Designing a minibinder against a CopG family transcriptional regulator

The target is a CopG family transcriptional regulator from Gammaproteobacteria.

Target sequence: MGVSKAYRVQIYPPRQVHILLKELAKESGQTVSKTAVSLIEQALNNDSTLLEIRNVQVDQKEIYQQLINLISINVATTDFLLKKTCSEDEMAEAKQVISARTNALREYFIGGAENGND

Starting binder sequence: SNRALIKVFASDLDGFKKILKIMKKSGADKKDYIKELIKSIKLLIEAVEIALKALKDDDDDDDDKKELKELIKEALKYSNKAIKLYAEFVEANN

Predicted starting complex, target first:
Amino acid sequence: MGVSKAYRVQIYPPRQVHILLKELAKESGQTVSKTAVSLIEQALNNDSTLLEIRNVQVDQKEIYQQLINLISINVATTDFLLKKTCSEDEMAEAKQVISARTNALREYFIGGAENGND
Amino acid sequence: SNRALIKVFASDLDGFKKILKIMKKSGADKKDYIKELIKSIKLLIEAVEIALKALKDDDDDDDDKKELKELIKEALKYSNKAIKLYAEFVEANN
């Protein structure tokens, strides 16, 4: 029982949640454990409202970041729900569209000079 | 840079329009949770079209930003509802 940790909680997330936690932790530069705590605090504090308030208070260029975040949510939701609803053949075309979008977004965040051609 | 963001949003616009066609062709749009996702995607497409025009015109219009914010909020609501309805569908069909 270290002074830095008040209470230990052990969780067993499903594979998809575990993968997402690892990716979020990597993007934020935090541990998986700290990332999970942040998401739990966000859920408990209705953090979608707080995110909206912060976005209003930040430079208006941040509206495009909110839109990118919505796009990411809808890509993930589409992938998940179509995998549960469509046959493998019907999903094949959707997978290509989803993959192309993921590549474009990754290149934007990496600062893709190649994709920024004028 | 506007150029990189234009490319991302143009790709997303094309991609989501294709996704809507796939949902209709496959019959997936008959599921209630997909119908809610379609509502979210249509609002997302509208938001992306506004954003693309603003970026290409290099125009920082406050009315467009307010509209974008409302579209994003509403689209998120429908995306969340889609997941909730799917969870309810799974529970009902265990």

Every structure and every effect on binding described here comes from computation, not from measurement.

1. What does A28Q, in the loop after the binder's first helix, do to the starting design? It is expected to reduce affinity sharply. Ala28 only grazes the target's Leu82, Thr85 and Cys86. Gln28 rests against Thr85, but the binder's Ser79 loses its hydrogen bond to target Asn74, suggesting that extra bulk here shifts the fit elsewhere.

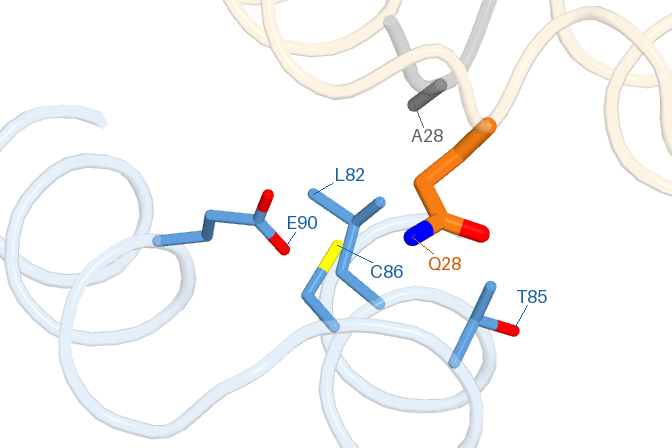
A28Q beside target Leu82, Thr85, Cys86 and Glu90, with the old side chain gray, the new one orange and target residues blue. The close-ups each come from a single predicted structure, whose polar contacts are dashed; the text counts only contacts that most of the models share.

2. How does A47Q, in the second helix, fare? It scores far below the baseline, still the starting design. Ala47 lightly brushes target Leu67, and with glutamine no reliable bound arrangement emerges. A longer, polar side chain may not fit beside this leucine.

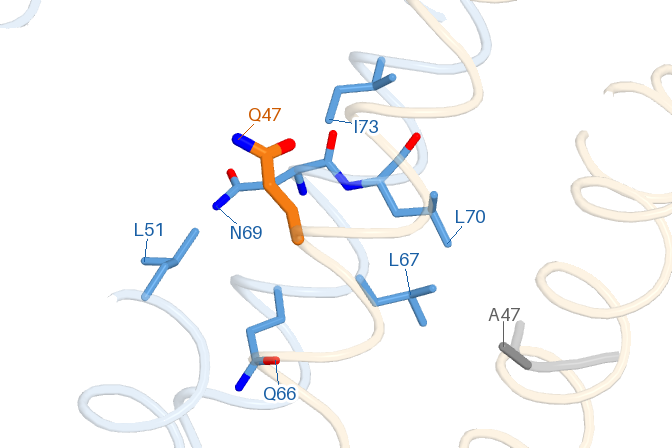
A47Q laid onto the baseline's pose, near target Gln66, Leu67 and Leu70.

3. What follows from I19P in the first helix? The variant is expected to be a much weaker binder. Ile19 lies against the target's Thr78 and Val97, whereas the proline variant cannot be placed with confidence. Proline has less reach and lacks a backbone NH, so it probably harms both packing and helix.

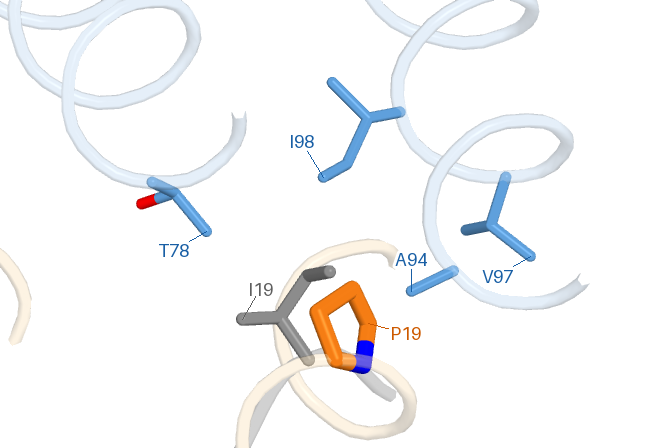
I19P with target Thr78, Ala94, Val97 and Ile98.

4. What is the effect of Y86M in the third helix? Expected affinity drops steeply. Tyr86 covers the target's Phe80, Leu81 and Lys84, and with methionine the binding position becomes uncertain. A flexible chain may be a poor substitute for a broad ring.

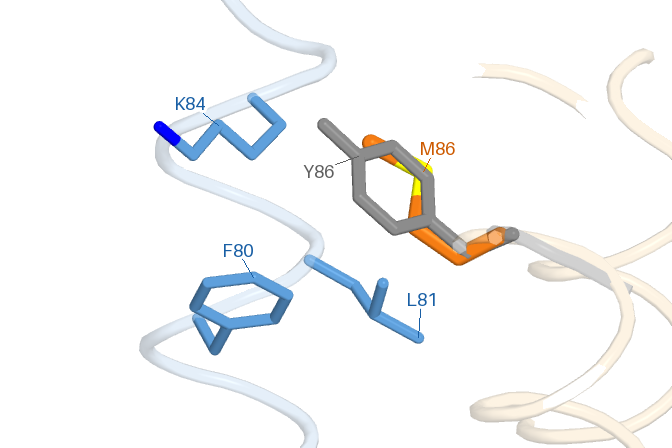
Y86M laid onto the baseline's pose, with target Phe80, Leu81 and Lys84.

5. Where does F9P, in the first helix, leave the design? It scores below the baseline. Phe9 meets the target's Tyr64, Leu67, Ile68 and Ile71. Pro9 keeps the aliphatic partners but misses Tyr64, and the binder's Ser79 no longer bonds to target Asn74. Lost aromatic contact and helix strain are both plausible causes.

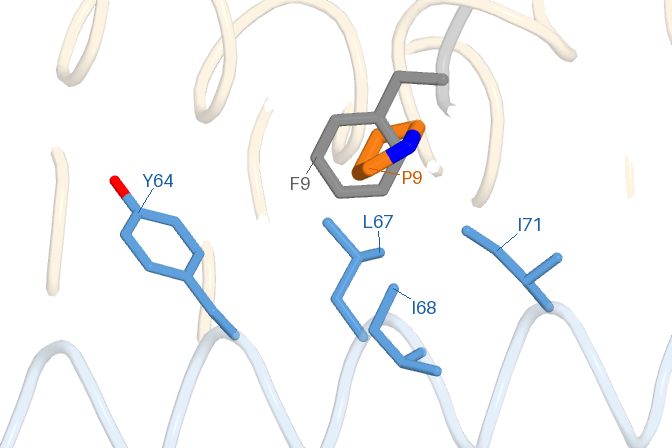
F9P among target Tyr64, Leu67, Ile68 and Ile71.

6. What happens with Y33G in the second helix? This mutation is expected to reduce affinity greatly. Tyr33 leans on target Leu81 and hydrogen-bonds to Thr85, while the glycine variant has no dependable docked structure. Glycine can supply neither interaction and may also loosen the helix.

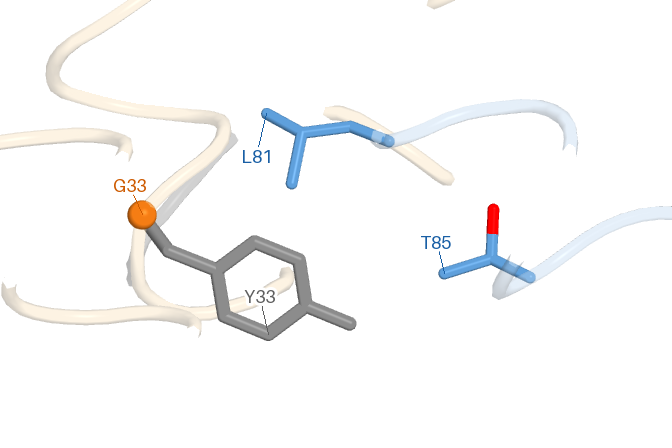
Y33G with target Leu81 and Thr85.

7. How does S11I, in the first helix, compare? It is expected to enhance affinity. Ser11 hardly reaches the target's Ala100, Arg101 and Ala104, while Ile11 settles against Arg101, Ala104 and Leu105. It likely buries nonpolar surface that serine leaves open, outweighing a lost contact between binder Leu76 and target Ile73. The S11I design becomes the baseline.

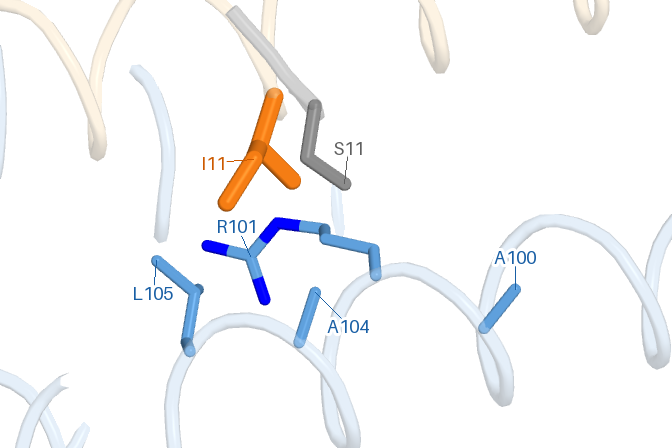
S11I beside target Ala100, Arg101, Ala104 and Leu105.

8. What does V8A, in the same helix, do to this baseline? The result is expected to be a weaker binder. Val8 touches target Leu105, but Ala8 holds no lasting contact, and binder Phe9 parts from target Tyr64. Alanine seems too short to sustain the hydrophobic packing.

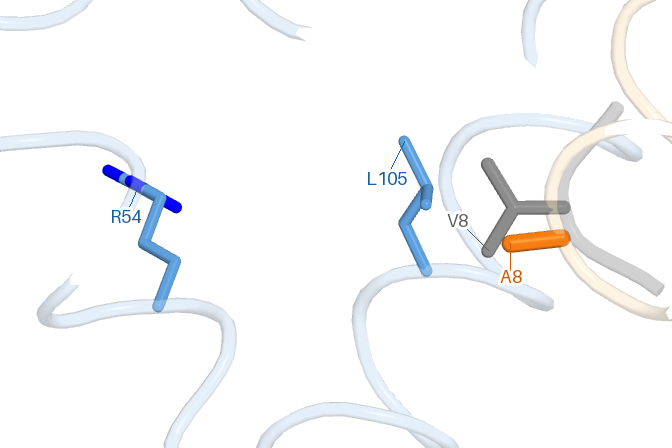
V8A with target Arg54 and Leu105.

9. How does the loop mutation A28I turn out? It scores far below the baseline. Ile28 presses on the target's Thr85 and Cys86, which alanine only skims. Contacts shift elsewhere: the binder's Lys7 gains a salt bridge to target Glu107, but its Phe16, Leu37 and Val48 lose target Val75, Thr77 and Leu67, respectively. Since glutamine also fares badly here, size is a likelier problem than polarity.

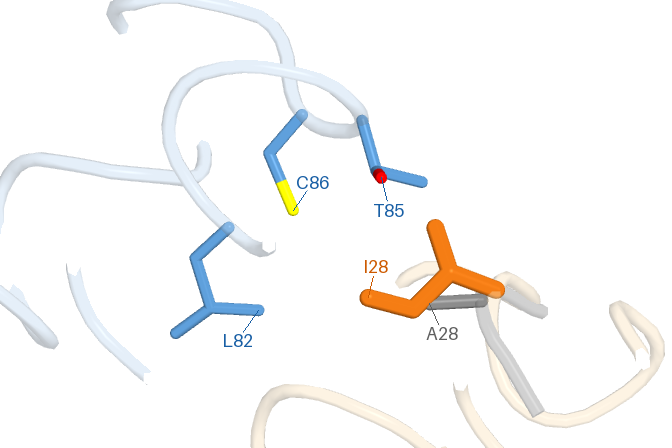
A28I with target Leu82, Thr85 and Cys86, the old binder laid onto the new pose.

10. What comes of K25A, late in the first helix? It is expected to reduce affinity. Lys25 forms a salt bridge with target Glu93, whereas Ala25 has no steady partner. Losing that charge pair is the simplest explanation.

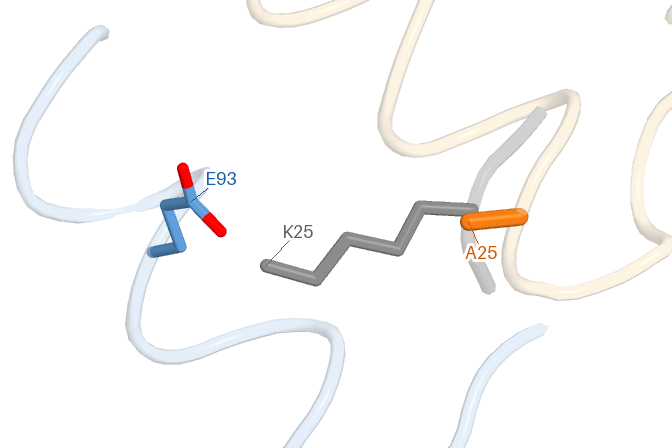
K25A with target Glu93.

11. Does A51G, in the second helix, change the prediction? It scores about level with the baseline and is not kept. Ala51 sits against target Tyr64, which Gly51 scarcely meets, while binder Val48 gains contact with target Ile71. The methyl group may matter little, or the new contact may offset its loss.

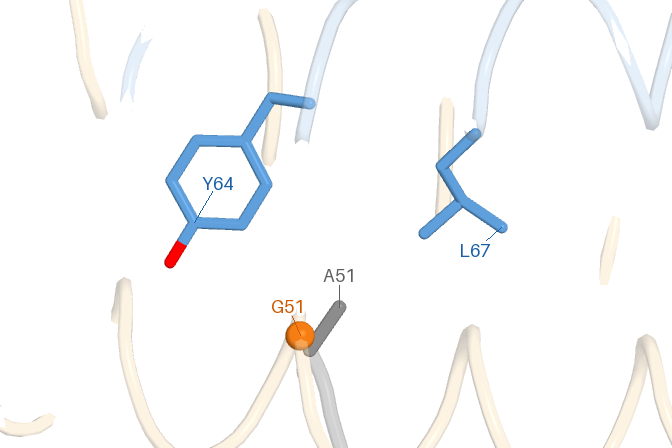
A51G near target Tyr64 and Leu67.

12. What does F16Y do in the middle of the first helix? It is expected to give a weaker binder. Phe16 contacts the target's Asn74 and Val75. Tyr16 trades Val75 for Ile71 and hydrogen-bonds to Asn74. Despite some gains nearby, the binder's Leu37, Val48 and Ala75 lose target Thr77, Leu67 and Leu70, respectively. Accommodating the hydroxyl may cost more than its bond returns.

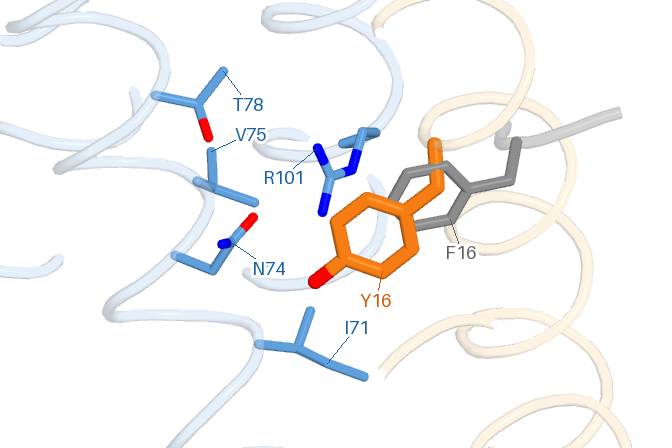
F16Y among target Ile71, Asn74, Val75, Thr78 and Arg101.

13. How does M23I, further along that helix, perform? It scores below the baseline. Both Met23 and Ile23 lie against target Leu82, so the contacts do not explain the difference.

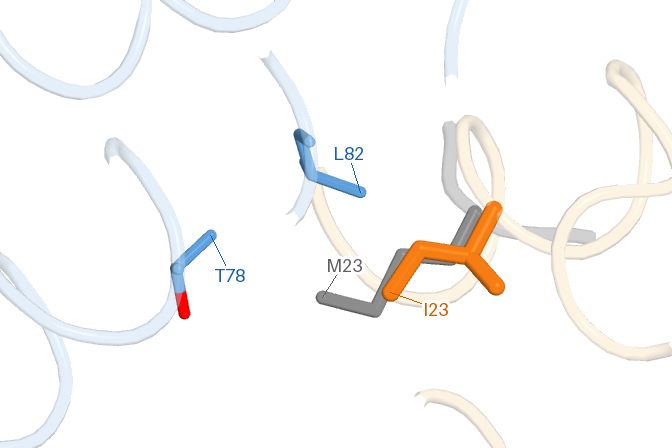
M23I with target Thr78 and Leu82.

14. What does F16M bring? It is expected to enhance affinity. Where Phe16 rests on target Asn74 and Val75, Met16 only brushes Asn74 and Arg101. The binder's Leu5 and Val8 gain target Ile68 and Ala104, respectively, though packing against target Arg101 and Thr77 thins. Those gains also appear with tyrosine, so they cannot alone explain the result. Perhaps the site is tight, favoring a flexible chain and penalizing an enlarged ring. S11I+F16M becomes the baseline.

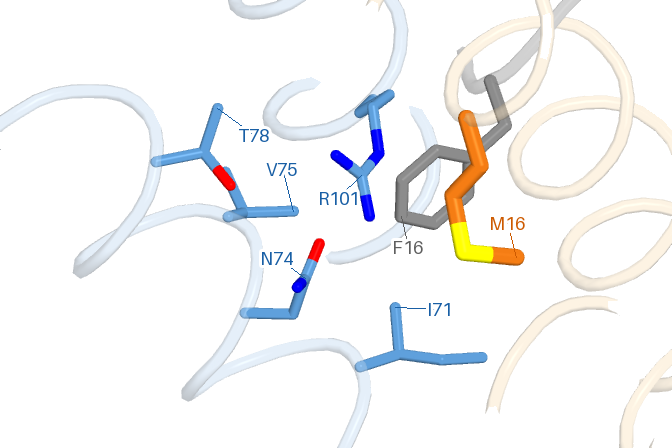
F16M among target Ile71, Asn74, Val75, Thr78 and Arg101.

15. What is the effect of S79N in the third helix? Expected affinity is essentially unchanged, and the baseline stays. Ser79 now just grazes the target's Ile73 and Thr77. Asn79 hydrogen-bonds to Asn74 and Thr77 and nestles against the latter, while binder Ile83 loses target Leu81. The new bonds may merely repay the lost packing and the cost of shedding water.

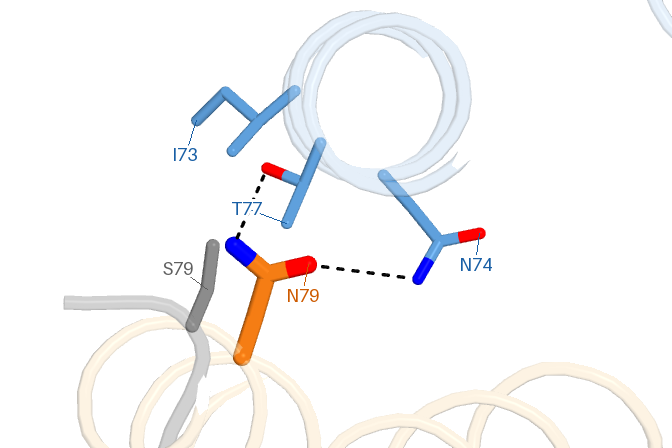
S79N with target Ile73, Asn74 and Thr77.

16. What about D61E, in the loop before the third helix? It scores about the same as the baseline and is not carried forward. Neither Asp61 nor Glu61 makes a sustained target contact, and the charge is conserved, which fits a neutral result.

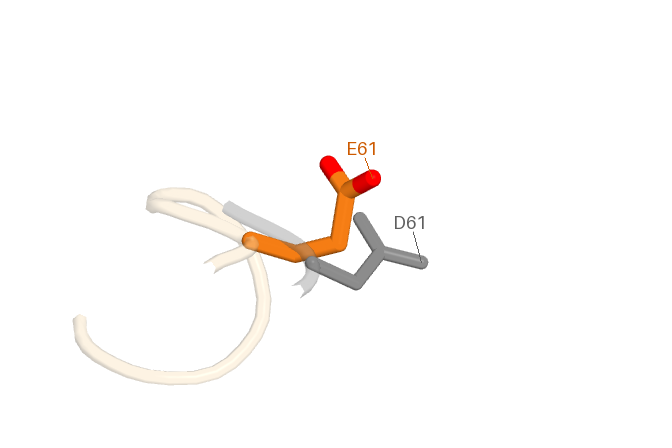
D61E, with no target residue close enough to draw.

The best design overall is S11I+F16M, which scores far above the starting design and has a confidently predicted interface.

Final binder sequence: SNRALIKVFAIDLDGMKKILKIMKKSGADKKDYIKELIKSIKLLIEAVEIALKALKDDDDDDDDKKELKELIKEALKYSNKAIKLYAEFVEANN

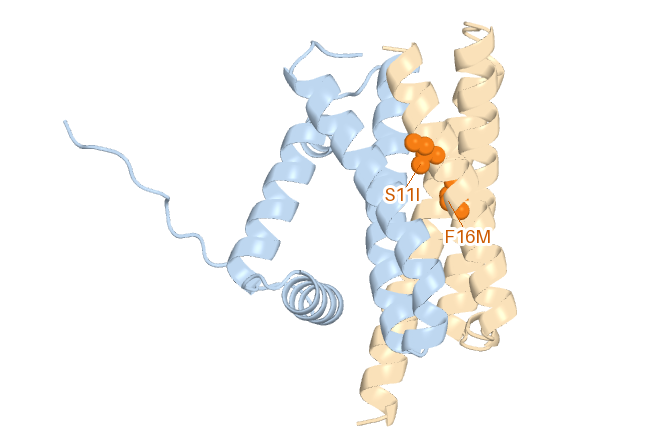
The final complex, with the target pale blue, the binder pale orange and the side chains that differ from the start as orange spheres.

For this target, the predictions favor broad hydrophobic coverage of its helices. On the binder's first helix, that means Val8 and Ile11 near target Ala104 and Leu105, an aromatic Phe9 against Tyr64, Leu67, Ile68 and Ile71, and Ile19 against Thr78 and Val97. Methionine is preferred at binder positions 16 and 23. The binder's Tyr33 and Tyr86 supply rings around target Leu81, with Tyr33 also bonding to Thr85. Binder Leu44 and Ile72 cover target Leu67 and Leu70, and Asp12 pairs with target Arg101, though these positions are untested. A positive side chain at binder position 25, near target Glu93, also appears useful.

The predictions argue against enlarging the binder's Ala28 or Ala47, putting proline in its first helix, and trimming its large interface side chains. Added hydrogen bonds to target Asn74 bring no predicted gain, so close nonpolar fit that leaves the rest of the interface intact appears to matter more.